Mutating an antibody Fv against EthD

The target was the ethyl tert-butyl ether degradation protein EthD from Helotiales.

Target sequence: MASQEIVVTLLYPATEKFDMNYYLTSHMATVEKQFTPTGLTKWQVVKAAPDTGYSTVCHLWFKSKEAADECFASAGNIMADIPNYTDVKPVTIGGQVVGGN

Starting Fv, with VH and VL each numbered sequentially: VH: EVQLVESGGALVQPGRSLRLSCAASGFDFSYYEMHWVRQAPGKGLEWVSGINSDGSTIGYADSVKGRFTISRDNAKNSLYLQVNSLRAEDTALYYCVKLPQGNRPGRFVNGFIDYWGQGTLVTVSS VL: DIVMTQFPLSLPVTPGEPASISCRSSQSLNNWGYLGSVDWYLQKPGQSPQLLIYLIANRASGVPDRFSGSGSGTDFTLKISRVEAEDVGVYYCMQDRPPYTFGQGTRLEIK

Co-folded model of the target and the binder:
Amino acid sequence: MASQEIVVTLLYPATEKFDMNYYLTSHMATVEKQFTPTGLTKWQVVKAAPDTGYSTVCHLWFKSKEAADECFASAGNIMADIPNYTDVKPVTIGGQVVGGN
Amino acid sequence: EVQLVESGGALVQPGRSLRLSCAASGFDFSYYEMHWVRQAPGKGLEWVSGINSDGSTIGYADSVKGRFTISRDNAKNSLYLQVNSLRAEDTALYYCVKLPQGNRPGRFVNGFIDYWGQGTLVTVSS
Amino acid sequence: DIVMTQFPLSLPVTPGEPASISCRSSQSLNNWGYLGSVDWYLQKPGQSPQLLIYLIANRASGVPDRFSGSGSGTDFTLKISRVEAEDVGVYYCMQDRPPYTFGQGTRLEIK
């Protein structure tokens, strides 16, 4: 069966200025609180391997494309919080889950 | 302190070419994505071209594609714009601009412009 | 390309009064496939543009707290709580998804 589930992956370009404690305890707490009622089902933050060109990767799981769109349409405050933990804007890659366990 | 100093603007006839330069100082130039933005006299701002830190990704506005060539020399801390086949509508003040974060494989940084040069004026007139 | 539409294009203001400038994108800057943002630049008379607000709501260094930004989706706003004489110039919004596009500019003048 095809899943409606989607993942949005945020890749932060390598930088010396990434406050992981703030990101995990304040930024992602706000994301979870704000997005869970609308369809965020899981988040994961990964410290990227050296020499990948990225330092931090965040995966956001949504029950559907429509849920993700609704979350992001109201995410101005979340975008505005980025300078509190880093000096880079993440690259985003969104996709439908088409397989897994 | 970050400084961006453009040069090479001139008054030229349509169809001619110029090479615009931007000398950068006060930061590690080789780490940062650089762009050109222009402003026609009395008009608004228009993005022209961008180049990532190692030159592997280059972009142009449709209005200049095929006529303009962006390049950089990281050893000389310099950004260039070769402007060929100039038209009257290319008349503008050309700004060298810096983004706050650097290299991404295969793409530009999505970001804001943190520093602007003073601009170099290109006037295309018969 | 994403078109950014500013309004008003001309904004005469009495000193001490508030001002508001709107910027609308031709499509949502944020969806499941892409997250974009809006920045604001001020070009004072005779000067190069300078960064005023980045990532929707963050003031650049040295920008007074009377300036604020907000918005999401397609609608973005720059507000000045009390206009001062030094605020005159042209205000531009820019969306940060390449190819970058700017609004047409809003000329703020003291009347």

Every structure and binding change here was predicted by computation, and none was measured.

The first mutant combined VL Y34G and VL D96Y, with the starting Fv as the template. Tyr34 only grazed target Thr92, while Asp96 formed a salt bridge with target Lys89. In the model, the pair appeared to impair binding severely. No reliable pose emerged. Losing the charge pair was a plausible cause, though a glycine could also have loosened CDR-L1.

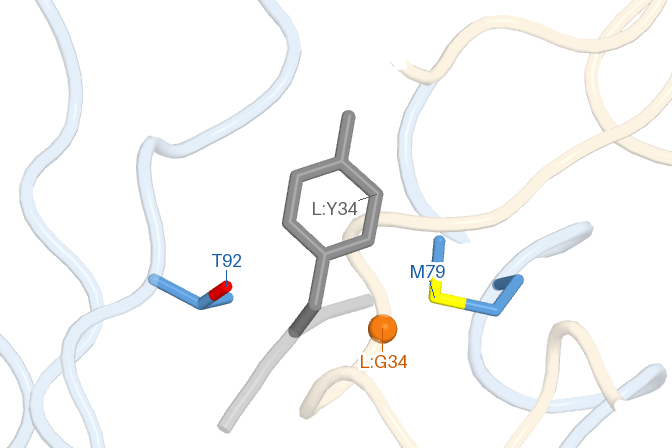
VL Y34G overlaid on the template's pose near target Met79 and Thr92, with the old side chain in gray, the new one in orange and target residues in blue. Dashes in these pictures mark polar contacts in a single prediction; only those that persist from model to model count as bonds in the text.

VL Y54V changed a framework tyrosine that rested against target Pro83. For predicted binding, it was detrimental. The Fv could not be placed with confidence. Aromatic rings stack well on proline, and valine was probably too short to do the same job.

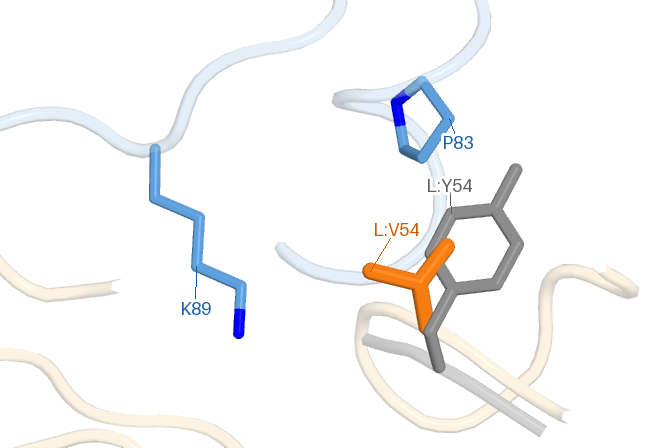
VL Y54V beside target Pro83 and Lys89.

Next came VL W32Y with VL I56F. Trp32, in CDR-L1, lay against target Ile6, Lys65, Gly94 and Gly95 and made a backbone hydrogen bond to Asp69. Ile56, in CDR-L2, touched target Gly76 and Met79. The prediction read as a probable gain in affinity, and this mutant became the template. Tyr32 kept Lys65, Gly94 and the hydrogen bond, Phe56 kept both partners, and VL Leu55 lost touch with target Ile82. These contacts did not explain the gain, and neither mutation could be credited alone.

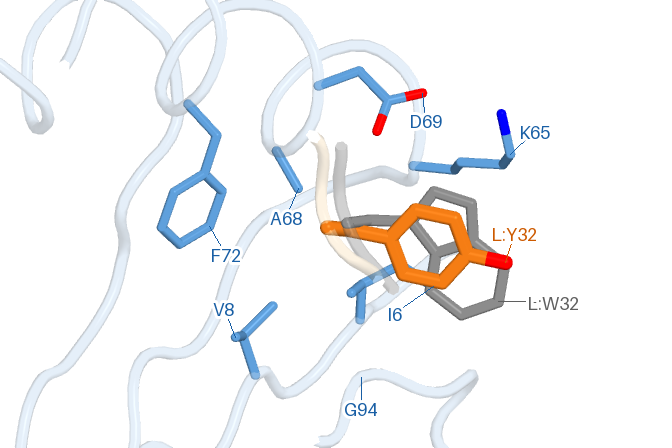
VL W32Y among target Ile6, Lys65, Asp69 and Gly94.

VH N110R altered a CDR-H3 asparagine that just reached target Lys89. Relative to the template, it made the computed interaction weaker. The arginine put a positive charge close to Lys89, and VH Arg104 lost a contact with target Pro13. Repulsion from the lysine was the likely problem.

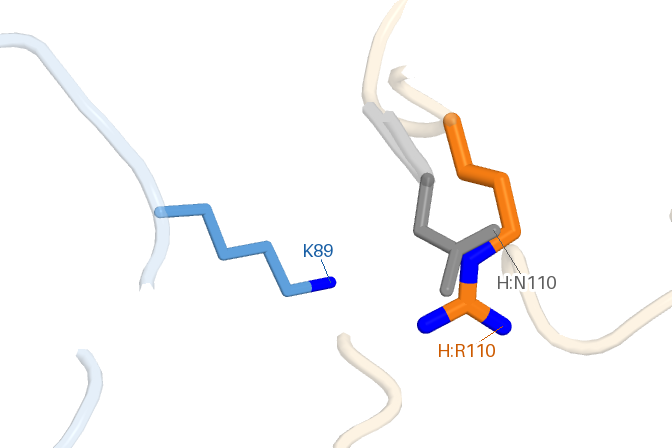
VH N110R beside target Lys89.

Another mutant brought together VH Q101L, VL Y32L and VL G36Y. Gln101 leaned on target Val88, Tyr32 engaged target Lys65, Asp69 and Gly94, and Gly36 skimmed target Met79 and Lys89. With all three introduced, binding was expected to weaken sharply. There was no dependable structure to inspect. Removing the ring at 32 or crowding a tyrosine into a glycine's space could each have hurt, as could the VH change.

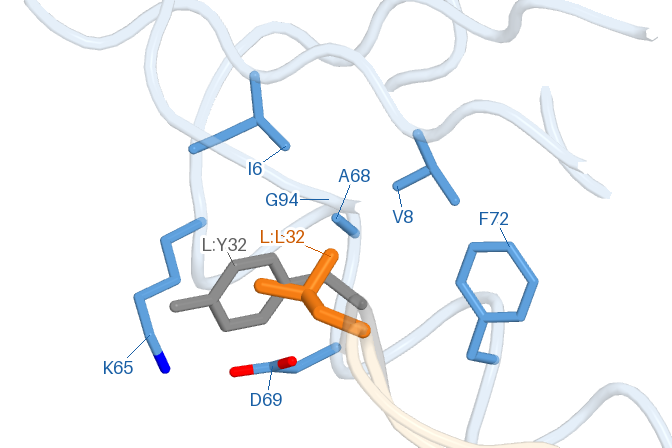
VL Y32L with target Lys65, Asp69, Phe72 and Gly94.

VL Y32H changed only the tyrosine that lay on target Lys65 and Gly94 and bonded to Asp69 through its backbone. The modelled result: binding far down against the template. No convincing pose was found. Histidine is aromatic but smaller and more polar than tyrosine or tryptophan, which suggested that this site needed a broad, fairly hydrophobic ring.

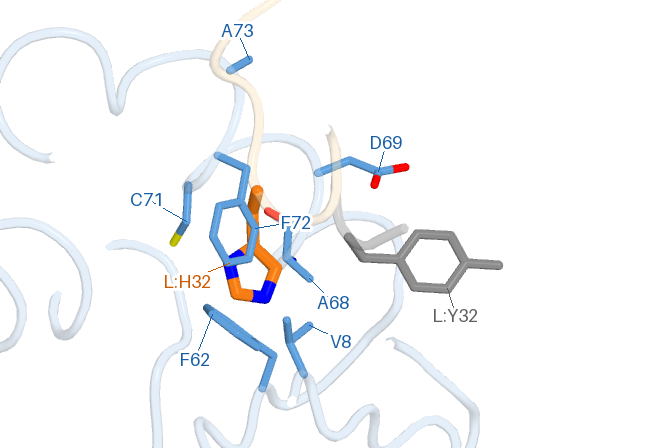
VL Y32H overlaid on the template's pose near target Val8, Ala68, Asp69 and Phe72.

VL S28F replaced a CDR-L1 serine in faint contact with target Ala73. When modelled, it appeared to impair binding greatly, and the Fv's placement became uncertain. So light a contact explained little, but a bulky ring may have crowded the target helix or reshaped the loop.

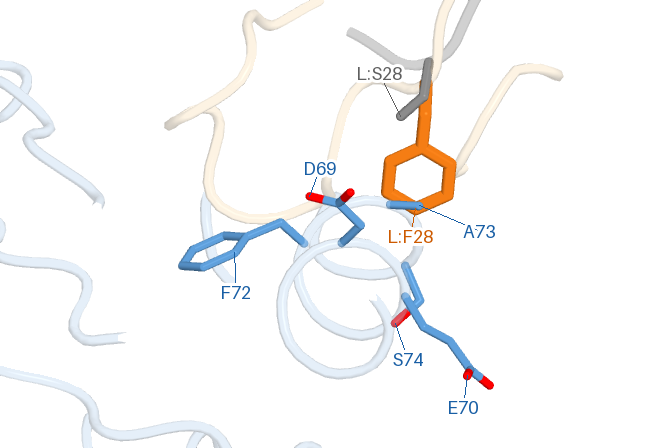
VL S28F overlaid on the template's pose near target Asp69, Glu70 and Ala73.

VL S28G and VL N30K changed that same serine along with an asparagine that sat against target Phe72. For computed binding, the combination was highly detrimental. It gave no trustworthy pose. Glycine might have made the loop too flexible, or lysine might have been too long and charged for a spot beside a phenyl ring.

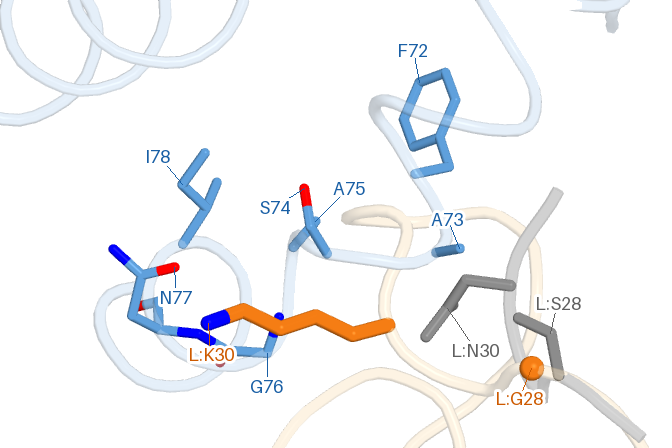
VL N30K and S28G overlaid on the template's pose along target Phe72 to Ile78.

VH R107P, VL L35F and VL D96E arrived together. Arg107 touched target Val91, and Asp96 paired with target Lys89. Leu35 nestled among target Phe72, Met79 and Thr92, with a backbone hydrogen bond to Lys89. My read of the prediction: probably a large loss in affinity. The model settled on no clear arrangement. Both VL mutations preserved chemistry while adding size, so a snug fit may have been spoiled, but proline could equally have distorted CDR-H3.

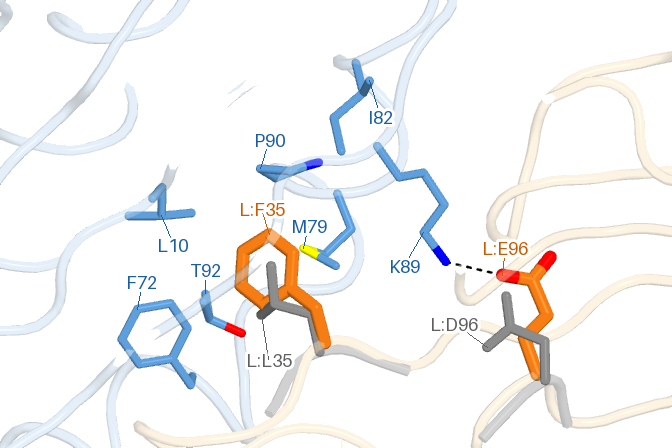
VL L35F and D96E among target Phe72, Met79, Lys89 and Thr92.

VL F56T swapped the ring covering target Gly76 and Met79 for threonine. Compared with the template, it made the predicted interaction much weaker. The bound geometry was left in doubt. Since isoleucine and phenylalanine had both served here, threonine was probably too small and polar for this hydrophobic stretch of helix.

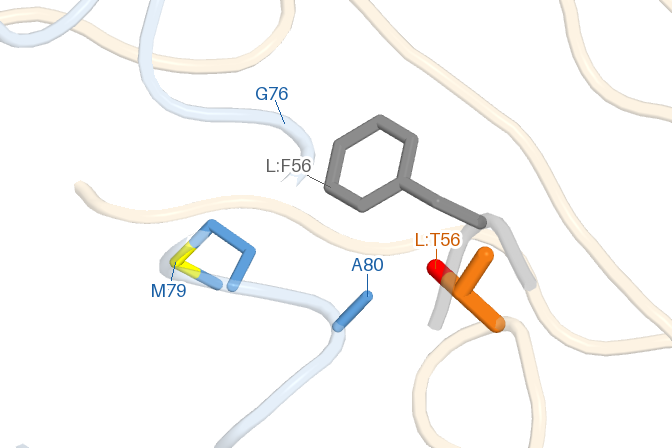
VL F56T beside target Gly76, Met79 and Ala80.

VL Y32V with VL G36R revisited the tyrosine on target Lys65 and Gly94 and the glycine near target Met79 and Lys89. With these introduced, binding was predicted to fall steeply. Val32 kept the backbone bond to target Asp69 but shifted onto Val8 and Ala68, while Arg36 still made only glancing contact. VL Leu35 lost its hydrogen bond to target Lys89, and VH Arg104 and Arg107 came away from target Pro13 and Val91. The missing ring, the added charge near Lys89, or both may have shifted the whole Fv.

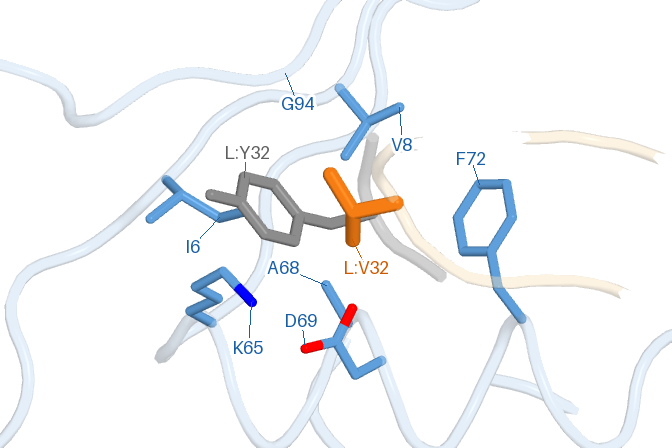
VL Y32V among target Val8, Lys65, Ala68, Asp69 and Gly94.

VL G33L added a side chain to a CDR-L1 glycine that brushed target Thr92. The computed result: binding up against the template, so the mutation was carried forward. Leu33 made a backbone hydrogen bond to Thr92 and rested on target Gly94, although VH Arg104 lost its contact with target Pro13. Replacing a flexible glycine may have steadied the loop against the target strand.

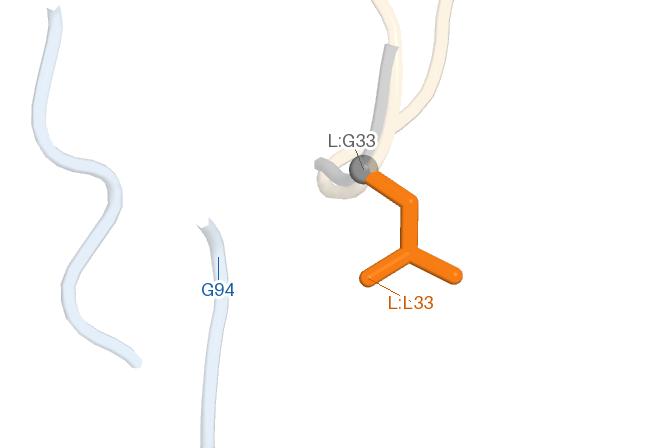
VL G33L beside target Gly94.

VH R104Y was then paired with VL Y32E. In the new template, Arg104 touched target Val91, and Tyr32 met target Ile6, Lys65 and Gly94 while bonding to Asp69. As modelled, the pair appeared to impair binding badly. Tyr104 moved to target Pro13. Glu32 formed a salt bridge with Lys65 but gave up its other contacts and sat near the negative Asp69. The salt bridge probably could not repay the repulsion and lost packing, though the VH mutation may have contributed.

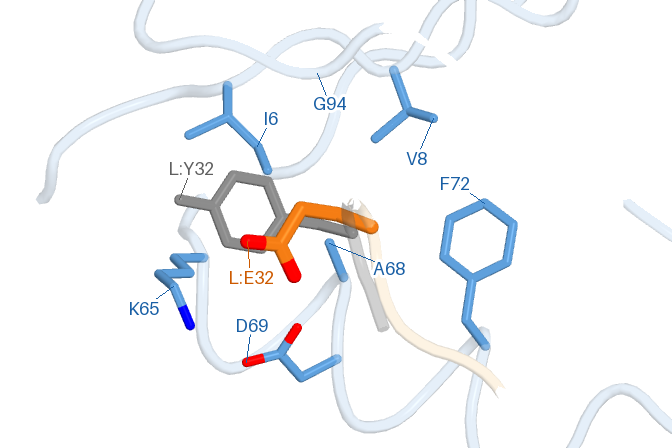
VL Y32E among target Ile6, Lys65, Asp69 and Gly94.

The next mutant carried VH I58T, VH P105V and VL F56I. Neither VH residue had a consistent target contact, while Phe56 covered target Gly76 and Met79. For predicted binding, the set was about neutral, and the template stayed unchanged. Thr58 remained out of contact, Val105 reached the target's own Tyr54, and Ile56 touched only Gly76. Small gains and losses may have cancelled.

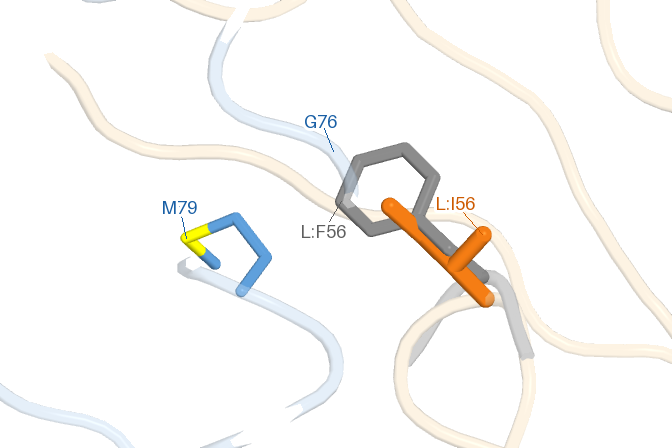
VL F56I beside target Gly76 and Met79.

VH R107G and VL L33H replaced the arginine on target Val91 and the leucine that engaged target Thr92 and Gly94. The prediction suggested no real difference in affinity, and neither mutation was kept. Gly107 had no lasting contact, and His33 only skimmed Thr92 and Gly94. The lost contacts thus seemed dispensable, and perhaps what mattered at 33 was having something stiffer than glycine.

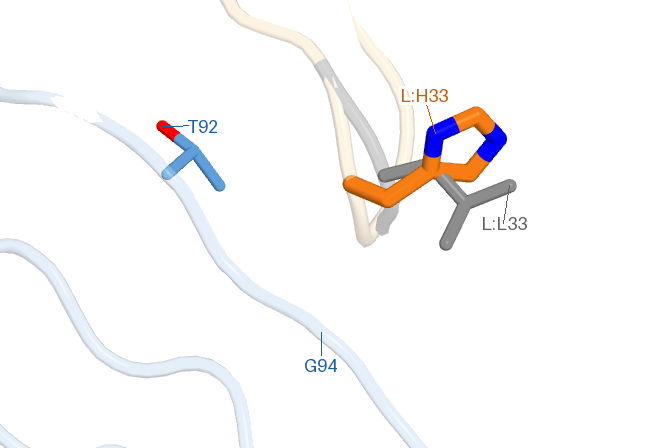
VL L33H beside target Thr92 and Gly94.

VH I58T and VL F56I were also combined with VL N30A. Ile58 had no regular target partner, Phe56 lay on target Gly76 and Met79, and Asn30 touched target Phe72. Relative to the template, the three made the modelled interaction stronger, and all were kept. Ala30 and Ile56 retained those partners, and Thr58 still had none. VL Ser37 and Leu55 gained contact with target Met79, and VL Ser72 gained a hydrogen bond to the backbone of target Ala73. The other two mutations had appeared in a neutral mutant, which hinted that a small, nonpolar Ala30 let VL settle closer, but N30A was never tested alone.

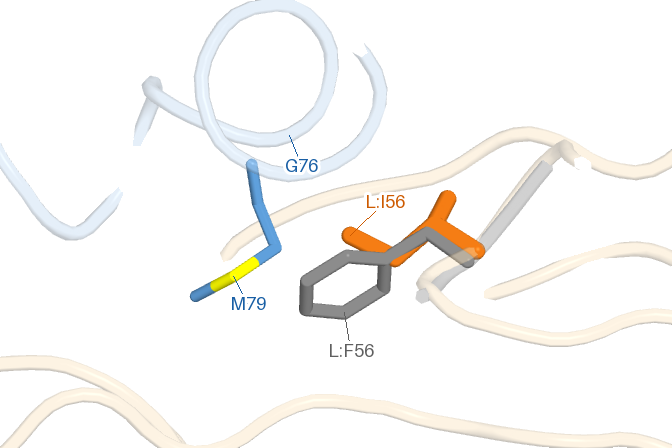
VL F56I with target Gly76 and Met79.

That mutant was the best overall, predicted to bind far better than the start, with moderate confidence in its interface. It carried VH I58T and VL N30A, W32Y and G33L, while VL position 56 had returned to isoleucine.

Final sequence: VH: EVQLVESGGALVQPGRSLRLSCAASGFDFSYYEMHWVRQAPGKGLEWVSGINSDGSTTGYADSVKGRFTISRDNAKNSLYLQVNSLRAEDTALYYCVKLPQGNRPGRFVNGFIDYWGQGTLVTVSS VL: DIVMTQFPLSLPVTPGEPASISCRSSQSLANYLYLGSVDWYLQKPGQSPQLLIYLIANRASGVPDRFSGSGSGTDFTLKISRVEAEDVGVYYCMQDRPPYTFGQGTRLEIK

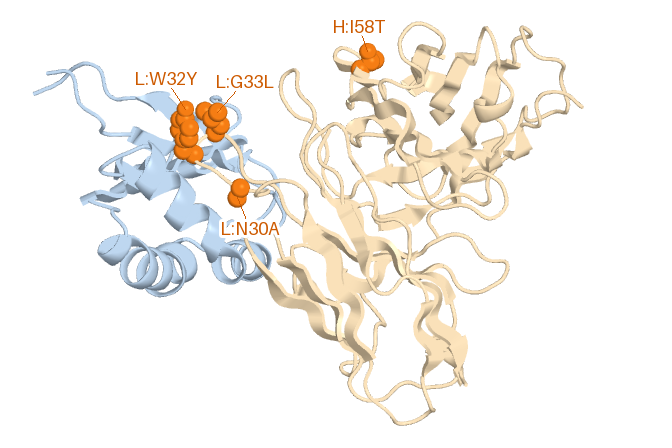
The final complex, with the target in pale blue, the Fv in pale orange and side chains that differ from the start as orange spheres.

The predictions favored an interface carried mostly by VL, with VH Gln101 and Arg107 adding contacts at target Val88 and Val91. In CDR-L1, they favored a large aromatic at 32 against target Lys65 and Gly94, a residue such as leucine in place of glycine at 33, and possibly a small side chain at 30. The hydrophobic surface around target Phe72, Met79 and Pro83 was best served by leucine at VL 35, tyrosine at VL 54, and isoleucine or phenylalanine at VL 56. Every improved design also kept VL Asp96 opposite target Lys89, although positions 35 and 96 were changed only alongside others.

The predictions argued against positive charge near target Lys89, smaller or acidic residues at VL 32, a short side chain at VL 54, a small polar one at VL 56, and bulk at VL 28 or, less certainly, VL 36.